# Minibinder mutations against a DUF6924 domain-containing protein

The site on this DUF6924 domain-containing protein from Planctomycetia posed a mixed chemical problem. Aromatic and aliphatic side chains lay among amides and carboxylates, mostly on loops, so a binder had to cover greasy surface while compensating any polar groups it took out of water.

Target sequence: MSHDSGDVSAHDPWVIRTFKDRPELWASLKQRISAPVGSYGFLANVKYVEDPKYYGLSDIDLVHALPADYPGGFVFAATGETSPDDEDIVTLHYFYPNSTNAADYDRPPSAVPADELQSVRHLPHVVQELENNLSIANIDMEDVHNGVPADGIYRGIDL

Starting minibinder, 92 residues: MSEYDGWSDEELLARFREVQEELRELVDELFANPGDPTKAELLKVALDALSIVTAAVRNLERGQIRPAKLPFIRRALADAVAVVRSLRERLR

In silico complex, binder last:
């Protein structure tokens, strides 16, 4: 309840287009990310962002380019990358501090140290699971990293 | 503080499964009335809660819950129970 419609910390994370060209790929990715997942039709709560200033940025440069008032501590990048098996890849960038120092929690995205950025390549449908569960720590980055198979692509809990 | 402090993994799993089933029933009920704007917002709330509870059930079934995660898991359970209660009241 309090963490539902009245939960002010539930600002939608962004899915950012970081590749130029291939507009049909971007449209397809948005469609697949927004598609209901599983038998119950779970939905990702995300905002899609297209702005040329994000094109071609590296992982940390993308985080540093986020607005100072960016909500929360993670973002998704659509890089245009495919796996060796032609699976389209989305990348999670998690930058919420893991610190007992309260000052770290006030820093803007532009001040995130590169060694505190955790990035995970995953399938488009996995955005739903990560968005729904990361902000409340029901799933944390240790869970995600432990779930990454040998090919380096996280496929979520319910494949 | 969670009313689930001190509950074992087995007790938590059993309770999560009960809550999961209640949320499934609520989602089914809300899908049956999709044209009501109030029901559409409630459906969103129910789906988000069901997604969280479903992930918790999977983690508990796999026996891969680190002890440091238990307070968060217990809080997620308490929150899900509150969501069920709120949805039941608003649908009556």
């Amino acid at each position: 309840m309090s963490h539902d419609s009245g939960d002010v910390s539930a600002h939608d994370p962004w899915v950012i287009r970081t590749f130029k060209d291939r507009p049909e790929l971007w449209a397809s990715l948005k469609q697949r990310i927004s598609a209901p997942v599983g038998s119950y039709g779970f939905l990702a709560n995300v905002k899609y962002v297209e702005d040329p200033k994000y094109y071609g940025l590296s992982d940390i440069d993308l985080v540093h380019a986020l607005p100072a008032d960016y909500p929360g501590g993670f973002v998704f990048a659509a890089t245009g990358e495919t796996s060796p098996d032609d699976e389209d890849i989305v990348t999670l960038h998690y930058f919420y501090p893991n610190s007992t120092n309260a000052a770290d929690y006030d820093r803007p995205p532009s001040a995130v140290p590169a060694d505190e950025l955790q990035s995970v390549r995953h399938l488009p449908h996995v955005v739903q699971e990560l968005e729904n569960n990361l902000s409340i720590a029901n799933i944390d980055m240790e869970d995600v990293h432990n779930g990454v198979p040998a090919d380096g692509i996280y496929r979520g809990i319910d494949l | 503080m969670s009313e689930y402090d001190g509950w074992s993994d087995e007790e938590l799993l059993a309770r999560f499964r009960e809550v999961q089933e209640e949320l499934r029933e609520l989602v089914d009920e809300l899908f049956a009335n999709p044209g009501d704007p109030t029901k559409a917002e409630l459906l969103k709330v129910a789906l988000d809660a069901l997604s969280i509870v479903t992930a918790a059930v999977r983690n508990l079934e796999r026996g891969q819950i680190r002890p440091a995660k238990l307070p968060f898991i217990r809080r997620a359970l308490a929150d899900a129970v509150a969501v069920v209660r709120s949805l039941r009241e608003r649908l009556r």

Nothing here was measured experimentally; all structures and binding effects were computational predictions.

The binder presented helix 2 to the site, flanked by helix 1, helix 3 and a loop. A script chose the mutations, all in the binder. Each mutant was built from and compared with the best design so far, called the reference.

## p.Ala55Val

Binder Ala55, in helix 2, only grazed target Asn133, Asn138 and Ile139. Assessed against the target, p.Ala55Val gave a large gain in predicted affinity and became the reference.

Val55 packed against target Asn133. Its extra methyl groups probably filled space that alanine had left open, without burying another polar group.

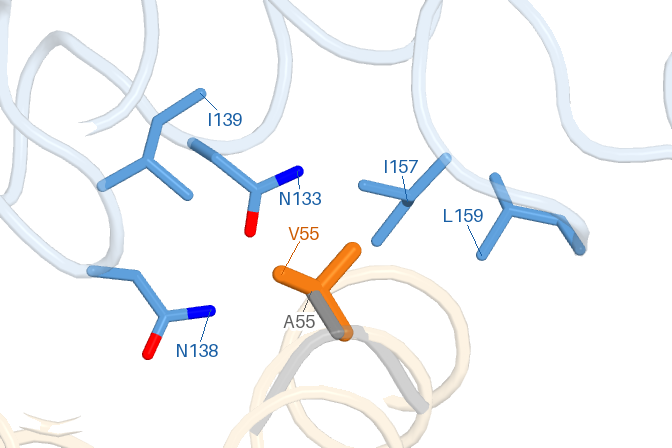
The p.Ala55Val site, with the old side chain in gray, the new one in orange, and target Asn133, Asn138, Ile139, Ile157 and Leu159 in blue. Only one of the repeated predictions is pictured each time, with dashes for its possible hydrogen bonds; the text follows the consensus of the predictions, so the two can differ.

## p.Ser51Met

Binder Ser51, in helix 2, lay against target Phe42 and Asn132 and hydrogen-bonded to Gln128 and Asn132. Relative to the reference, p.Ser51Met weakened the predicted association and was dropped.

Met51 still touched target Phe42 and Asn132 and also reached Glu129 and Leu159, but the hydrogen bonds were gone. Wider packing apparently could not repay the loss of a hydroxyl paired with the target's amides.

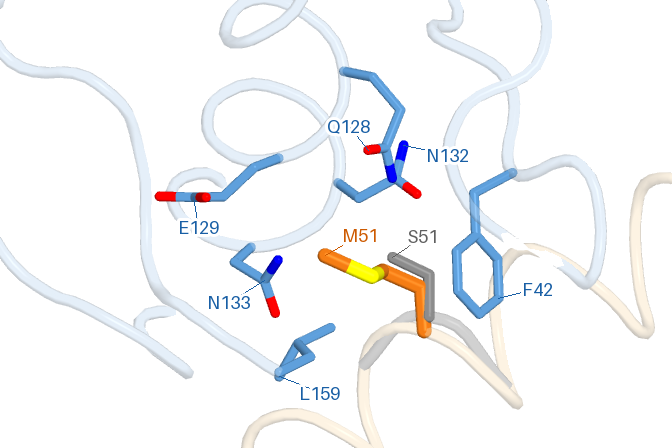
Close-up of p.Ser51Met with target Phe42, Gln128, Glu129, Asn132 and Leu159.

## p.Ser51Val

The next mutant put valine in place of the same serine, the hydrogen-bond partner of target Gln128 and Asn132. The p.Ser51Val binder was predicted to grip the target far less firmly than the reference and was discarded.

No reliable bound arrangement emerged, so new contacts could not be read. Valine lacks the hydroxyl, and its branch close to the backbone may also have crowded the site.

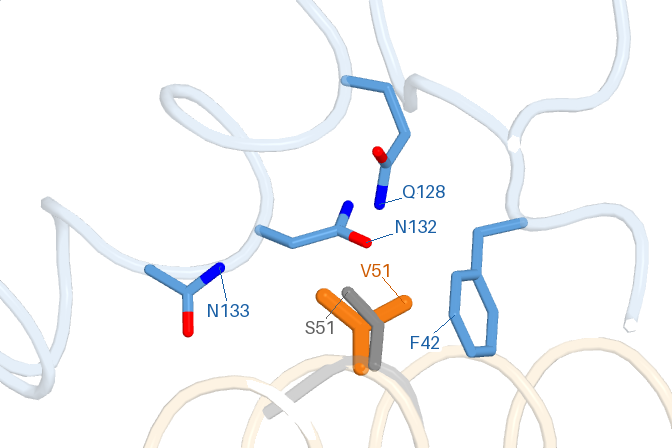
The p.Ser51Val mutant laid onto the reference pose, with target Phe42, Gln128, Asn132 and Asn133.

## p.Ser51Ile

Isoleucine was also tried at binder Ser51, amid target Phe42, Gln128 and Asn132. Mutant p.Ser51Ile showed a large loss in computed affinity, and serine stayed.

This mutant could not be placed on the target with confidence either. Together, the substitutions suggested a need for a small hydrogen-bonding residue, with flexible methionine easier to accommodate than a β-branched side chain.

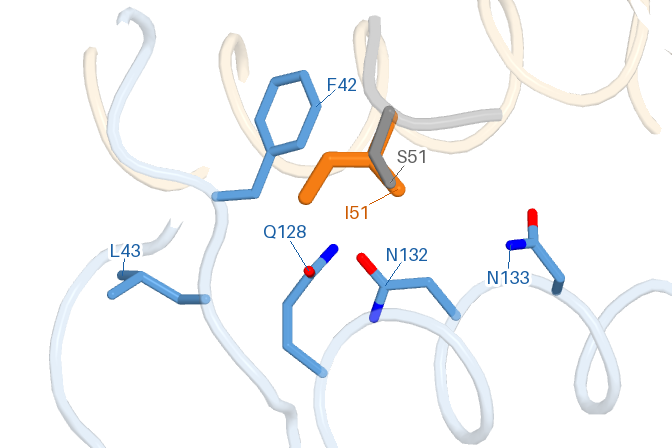
Close-up of p.Ser51Ile with target Phe42, Leu43, Gln128, Asn132 and Asn133.

## p.Arg66Glu

Binder Arg66, in the loop before helix 3, formed salt bridges with target Asp140, Glu142 and Asp143 and rested against Glu142. Compared with the reference, p.Arg66Glu weakened the modelled association and was not kept.

The salt bridges disappeared, and Glu66 sat near the like charge of target Glu142. Elsewhere, binder Val55 gained packing against target Asn138 and Ile139, and binder Asn59 hydrogen-bonded to the Asn138 backbone, while binder Ile52 lost its packing there. Turning attraction into repulsion probably outweighed the added contacts.

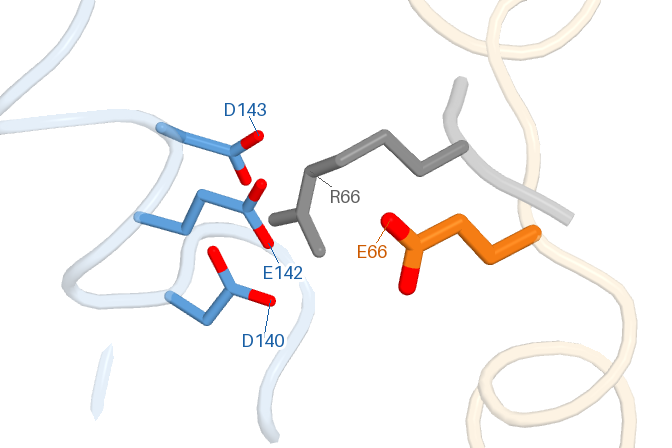
Close-up of p.Arg66Glu with target Asp140, Glu142 and Asp143.

## p.Val55Gly

Binder Val55, carried forward in helix 2, packed against target Asn133. The p.Val55Gly mutation yielded a binder expected to hold the target much less firmly, so valine remained.

The prediction gave no dependable complex. The order of valine over alanine over glycine fitted a space that rewarded filling, and glycine may additionally have loosened the helix.

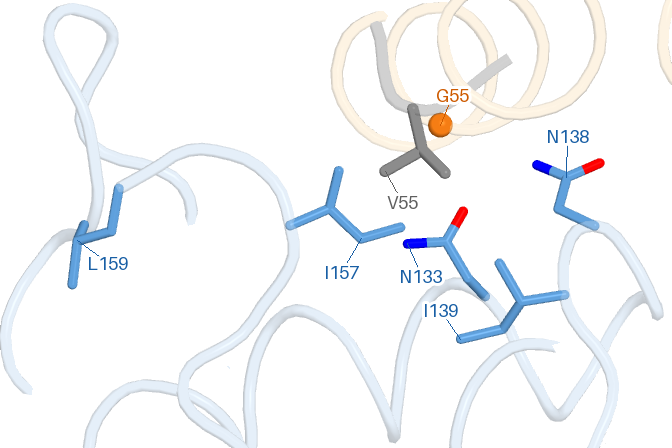
Close-up of p.Val55Gly with target Asn133, Asn138, Ile139, Ile157 and Leu159.

## p.Leu47Phe

Binder Leu47, in helix 2, leaned on the aromatic target residues Tyr40 and Phe42. Mutant p.Leu47Phe suffered a large loss in predicted affinity and was set aside.

Phe47 contacted target Gly41 and Phe42 but no longer Tyr40. Binder Val27 also lost Tyr40, and binder Lys44 lost its hydrogen bond to target Asn45, although binder Thr54 and Val55 gained packing against target Phe42 and Ile139, respectively. The larger, rigid ring seemed to have shifted the fit against this loop.

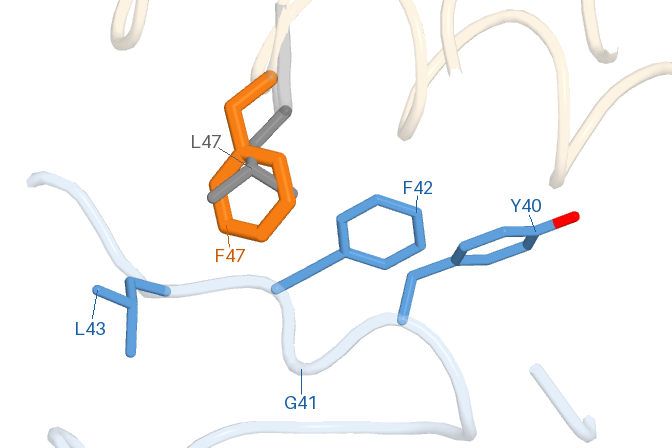
Close-up of p.Leu47Phe with target Tyr40, Gly41, Phe42 and Leu43.

## p.Ala56Tyr

Binder Ala56, in helix 2, made only glancing contact with target Asn138. Relative to the reference, p.Ala56Tyr greatly weakened the computed association and was rejected.

No trustworthy binding mode was found. Tyrosine was plausibly too bulky here, since a light contact need not mean that there is room to grow.

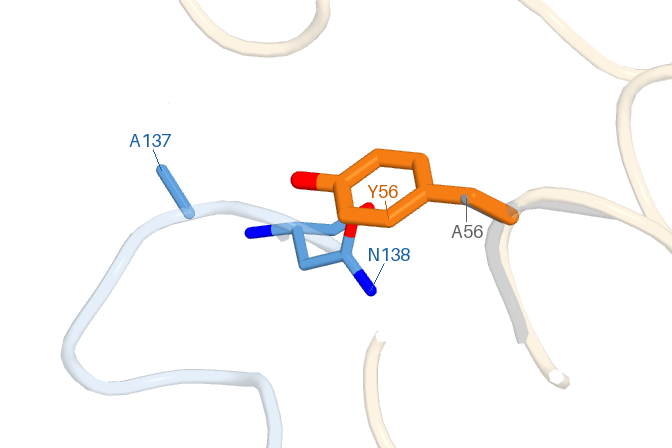
The p.Ala56Tyr mutant laid onto the reference pose, with target Ala137 and Asn138.

## p.Ala56Gly

Glycine next replaced binder Ala56, removing the methyl group near target Asn138. The p.Ala56Gly binder was predicted to grip less firmly than the reference, which kept its alanine.

Gly56 still brushed target Asn138. Binder Val55 and Lys69 gained packing against target Ile139 and Asp143, respectively, and binder Asn59 bonded to the Asn138 backbone, while binder Ile52 lost its packing against Asn138. These shifts did not clearly explain the result. Alanine may have suited the position by being both small and favorable to a helix.

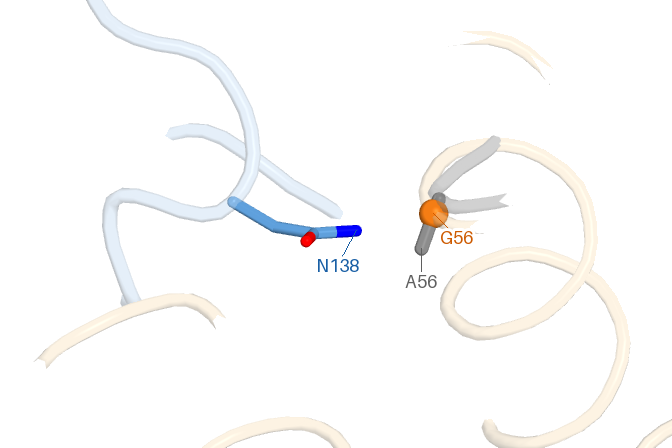
Close-up of p.Ala56Gly with target Asn138.

## p.Ile52Ser

Binder Ile52, in helix 2, nestled against target Ile136 and Asn138 and made a backbone hydrogen bond to Asn138. Mutant p.Ile52Ser showed a steep fall in modelled affinity and was not carried forward.

Ser52 kept the backbone bond but lost the packing, and binder Asp48 gained a backbone hydrogen bond to target Asn132. The value of isoleucine therefore probably lay in its nonpolar bulk.

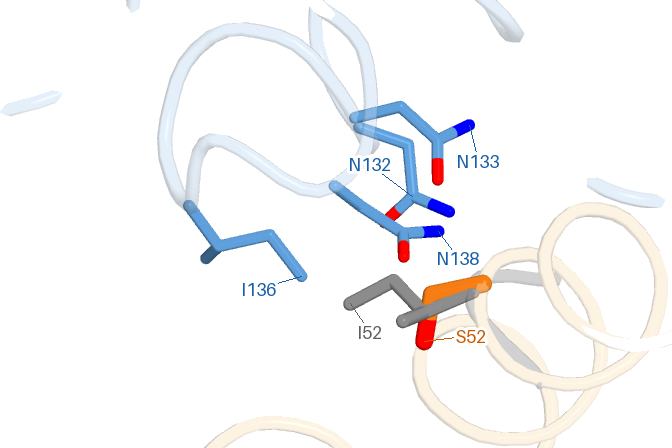
Close-up of p.Ile52Ser with target Asn132, Asn133, Ile136 and Asn138.

## p.Phe31Arg

Binder Phe31, in helix 1, scarcely reached target Tyr40. Relative to the reference, p.Phe31Arg strengthened the predicted association, and it joined p.Ala55Val in the new reference.

Arg31 hydrogen-bonded to the backbone of target Tyr40. Loops often leave carbonyls exposed, and a long, flexible donor likely used this position better than a ring with little to rest on.

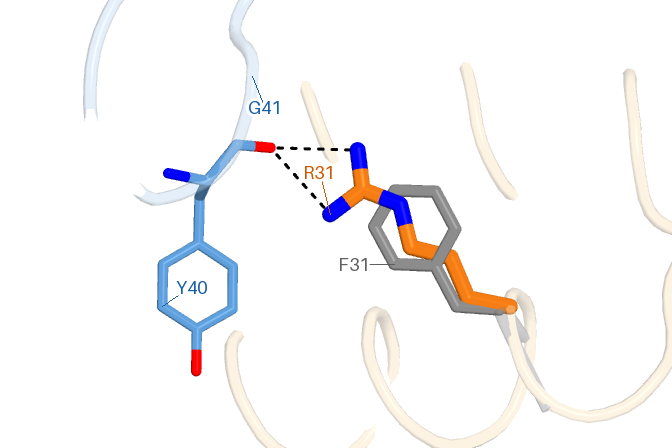
Close-up of p.Phe31Arg with target Tyr40 and Gly41.

## p.Lys69Val

Binder Lys69, in helix 3, hydrogen-bonded to the target's Asn138 backbone, lay along its Asp140 and formed a salt bridge with its Asp143. The p.Lys69Val mutation yielded a binder computed to grip far less firmly, and lysine was retained.

The complex could not be modelled with confidence. Short, uncharged valine presumably could replace neither the reach of lysine nor its polar interactions.

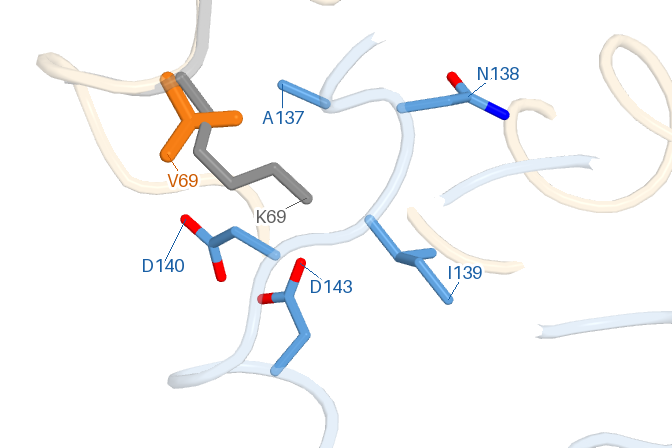
The p.Lys69Val mutant laid onto the reference pose, with target Ala137, Asn138, Ile139, Asp140 and Asp143.

## p.Arg24Ile

Binder Arg24, in helix 1, rested against target Tyr40. Mutant p.Arg24Ile showed essentially no change in predicted affinity, and the reference stood.

Ile24 also packed against target Tyr40, although binder Val27 lost its contact with that residue. The position appeared to supply mainly packing surface, which either side chain could offer.

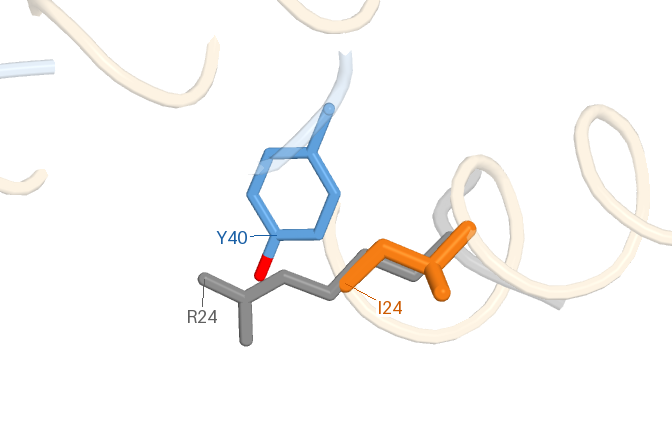
Close-up of p.Arg24Ile with target Tyr40.

## p.Leu47Glu

In the current reference, binder Leu47 in helix 2 packed against target Phe42. Against that reference, p.Leu47Glu sharply weakened the expected association and was dropped.

Glu47 hardly touched target Phe42. A carboxylate is costly to dehydrate and was probably a poor partner for the ring. Along with the phenylalanine mutant, this suggested that both nonpolar character and shape mattered.

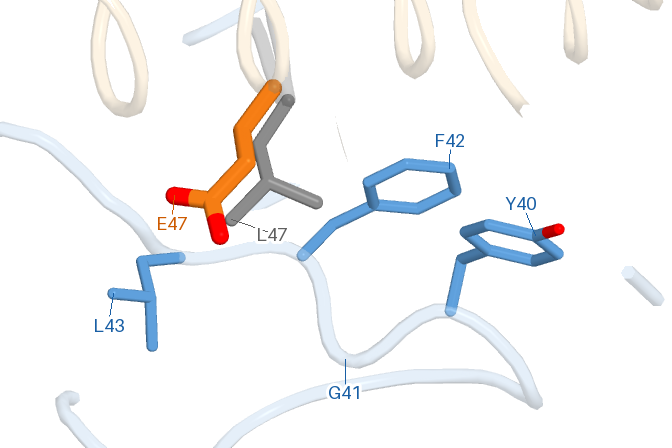
Close-up of p.Leu47Glu with target Tyr40, Gly41, Phe42 and Leu43.

## p.Arg58Lys

Binder Arg58, in helix 2, hydrogen-bonded to the backbone of target Asp158. The p.Arg58Lys binder was predicted to hold on about as firmly as the reference and was not adopted.

Lys58 preserved that bond and added packing against target Ile157, Asp158 and Leu159. Either long, positive donor seemed adequate, and the extra contacts brought no evident benefit.

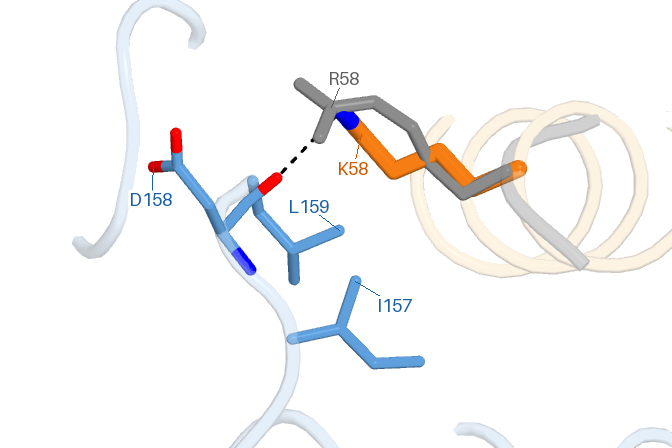
Close-up of p.Arg58Lys with target Ile157, Asp158 and Leu159.

## p.Asn59Thr

Binder Asn59, in helix 2, lightly touched target Asn138. Mutant p.Asn59Thr left computed affinity about the same, so the reference was unchanged.

Thr59 made no persistent target contact. Binder Ile52 and Ile73 lost packing against target Asn138, as did binder Lys69 against target Asp140. Position 59 was probably peripheral, though the contacts did not explain why those other losses were tolerated.

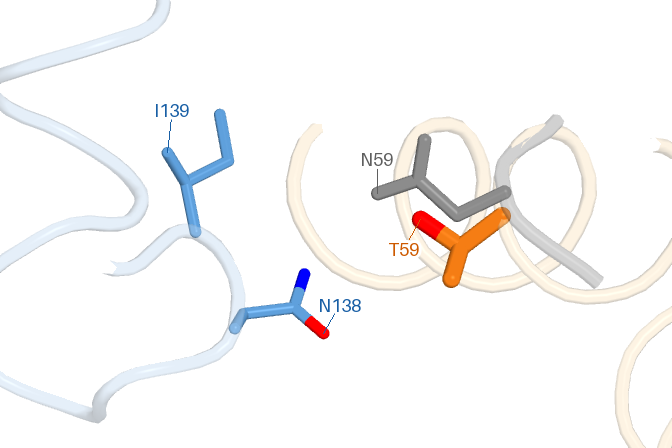
Close-up of p.Asn59Thr with target Asn138 and Ile139.

## The resulting design: p.Phe31Arg + p.Ala55Val

The best design overall carried p.Phe31Arg + p.Ala55Val. It was predicted to bind far better than the start, with a confidently modelled interface in which binder Val55 packed against target Asn133, Ile139 and Ile157.

Final sequence: MSEYDGWSDEELLARFREVQEELRELVDELRANPGDPTKAELLKVALDALSIVTVAVRNLERGQIRPAKLPFIRRALADAVAVVRSLRERLR

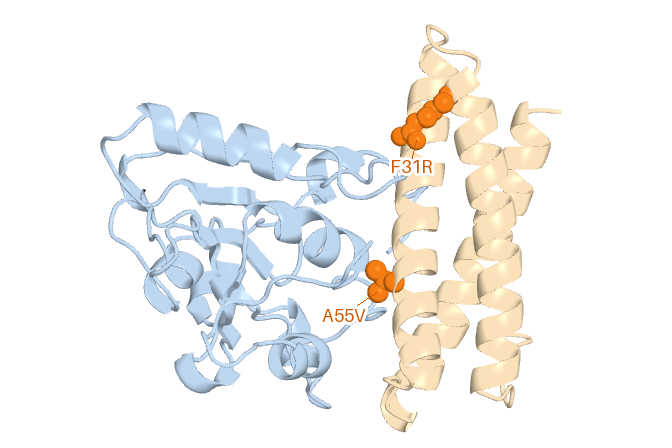
The whole final complex, with the target in pale blue, the binder in pale orange and the side chains of p.Phe31Arg + p.Ala55Val as orange spheres.

## What this target wanted from a binder

The predictions favored a closely fitted helix 2 at the center of the interface. Binder position 47 did best with leucine against target Phe42, and position 51 with serine bonded to target Gln128 and Asn132. Branched nonpolar side chains suited binder position 52, against target Ile136 and Asn138, and position 55, against target Asn133 and Ile139. Alanine was preferred at binder position 56.

Around that center, the predictions favored long, positively charged side chains. Binder Arg66 and Lys69 faced the target's acidic patch of Asp140, Glu142 and Asp143, while binder Arg31 and either arginine or lysine at position 58 reached the backbone of target loops. Binder positions 24 and 59 each tolerated the substitution tried.

The binder changes to avoid, according to the predictions, were larger nonpolar residues at 51, glycine at 55 or 56, aromatic bulk at 47 or 56, polar replacements at 47 or 52, charge reversal at 66, and a short, uncharged side chain at 69.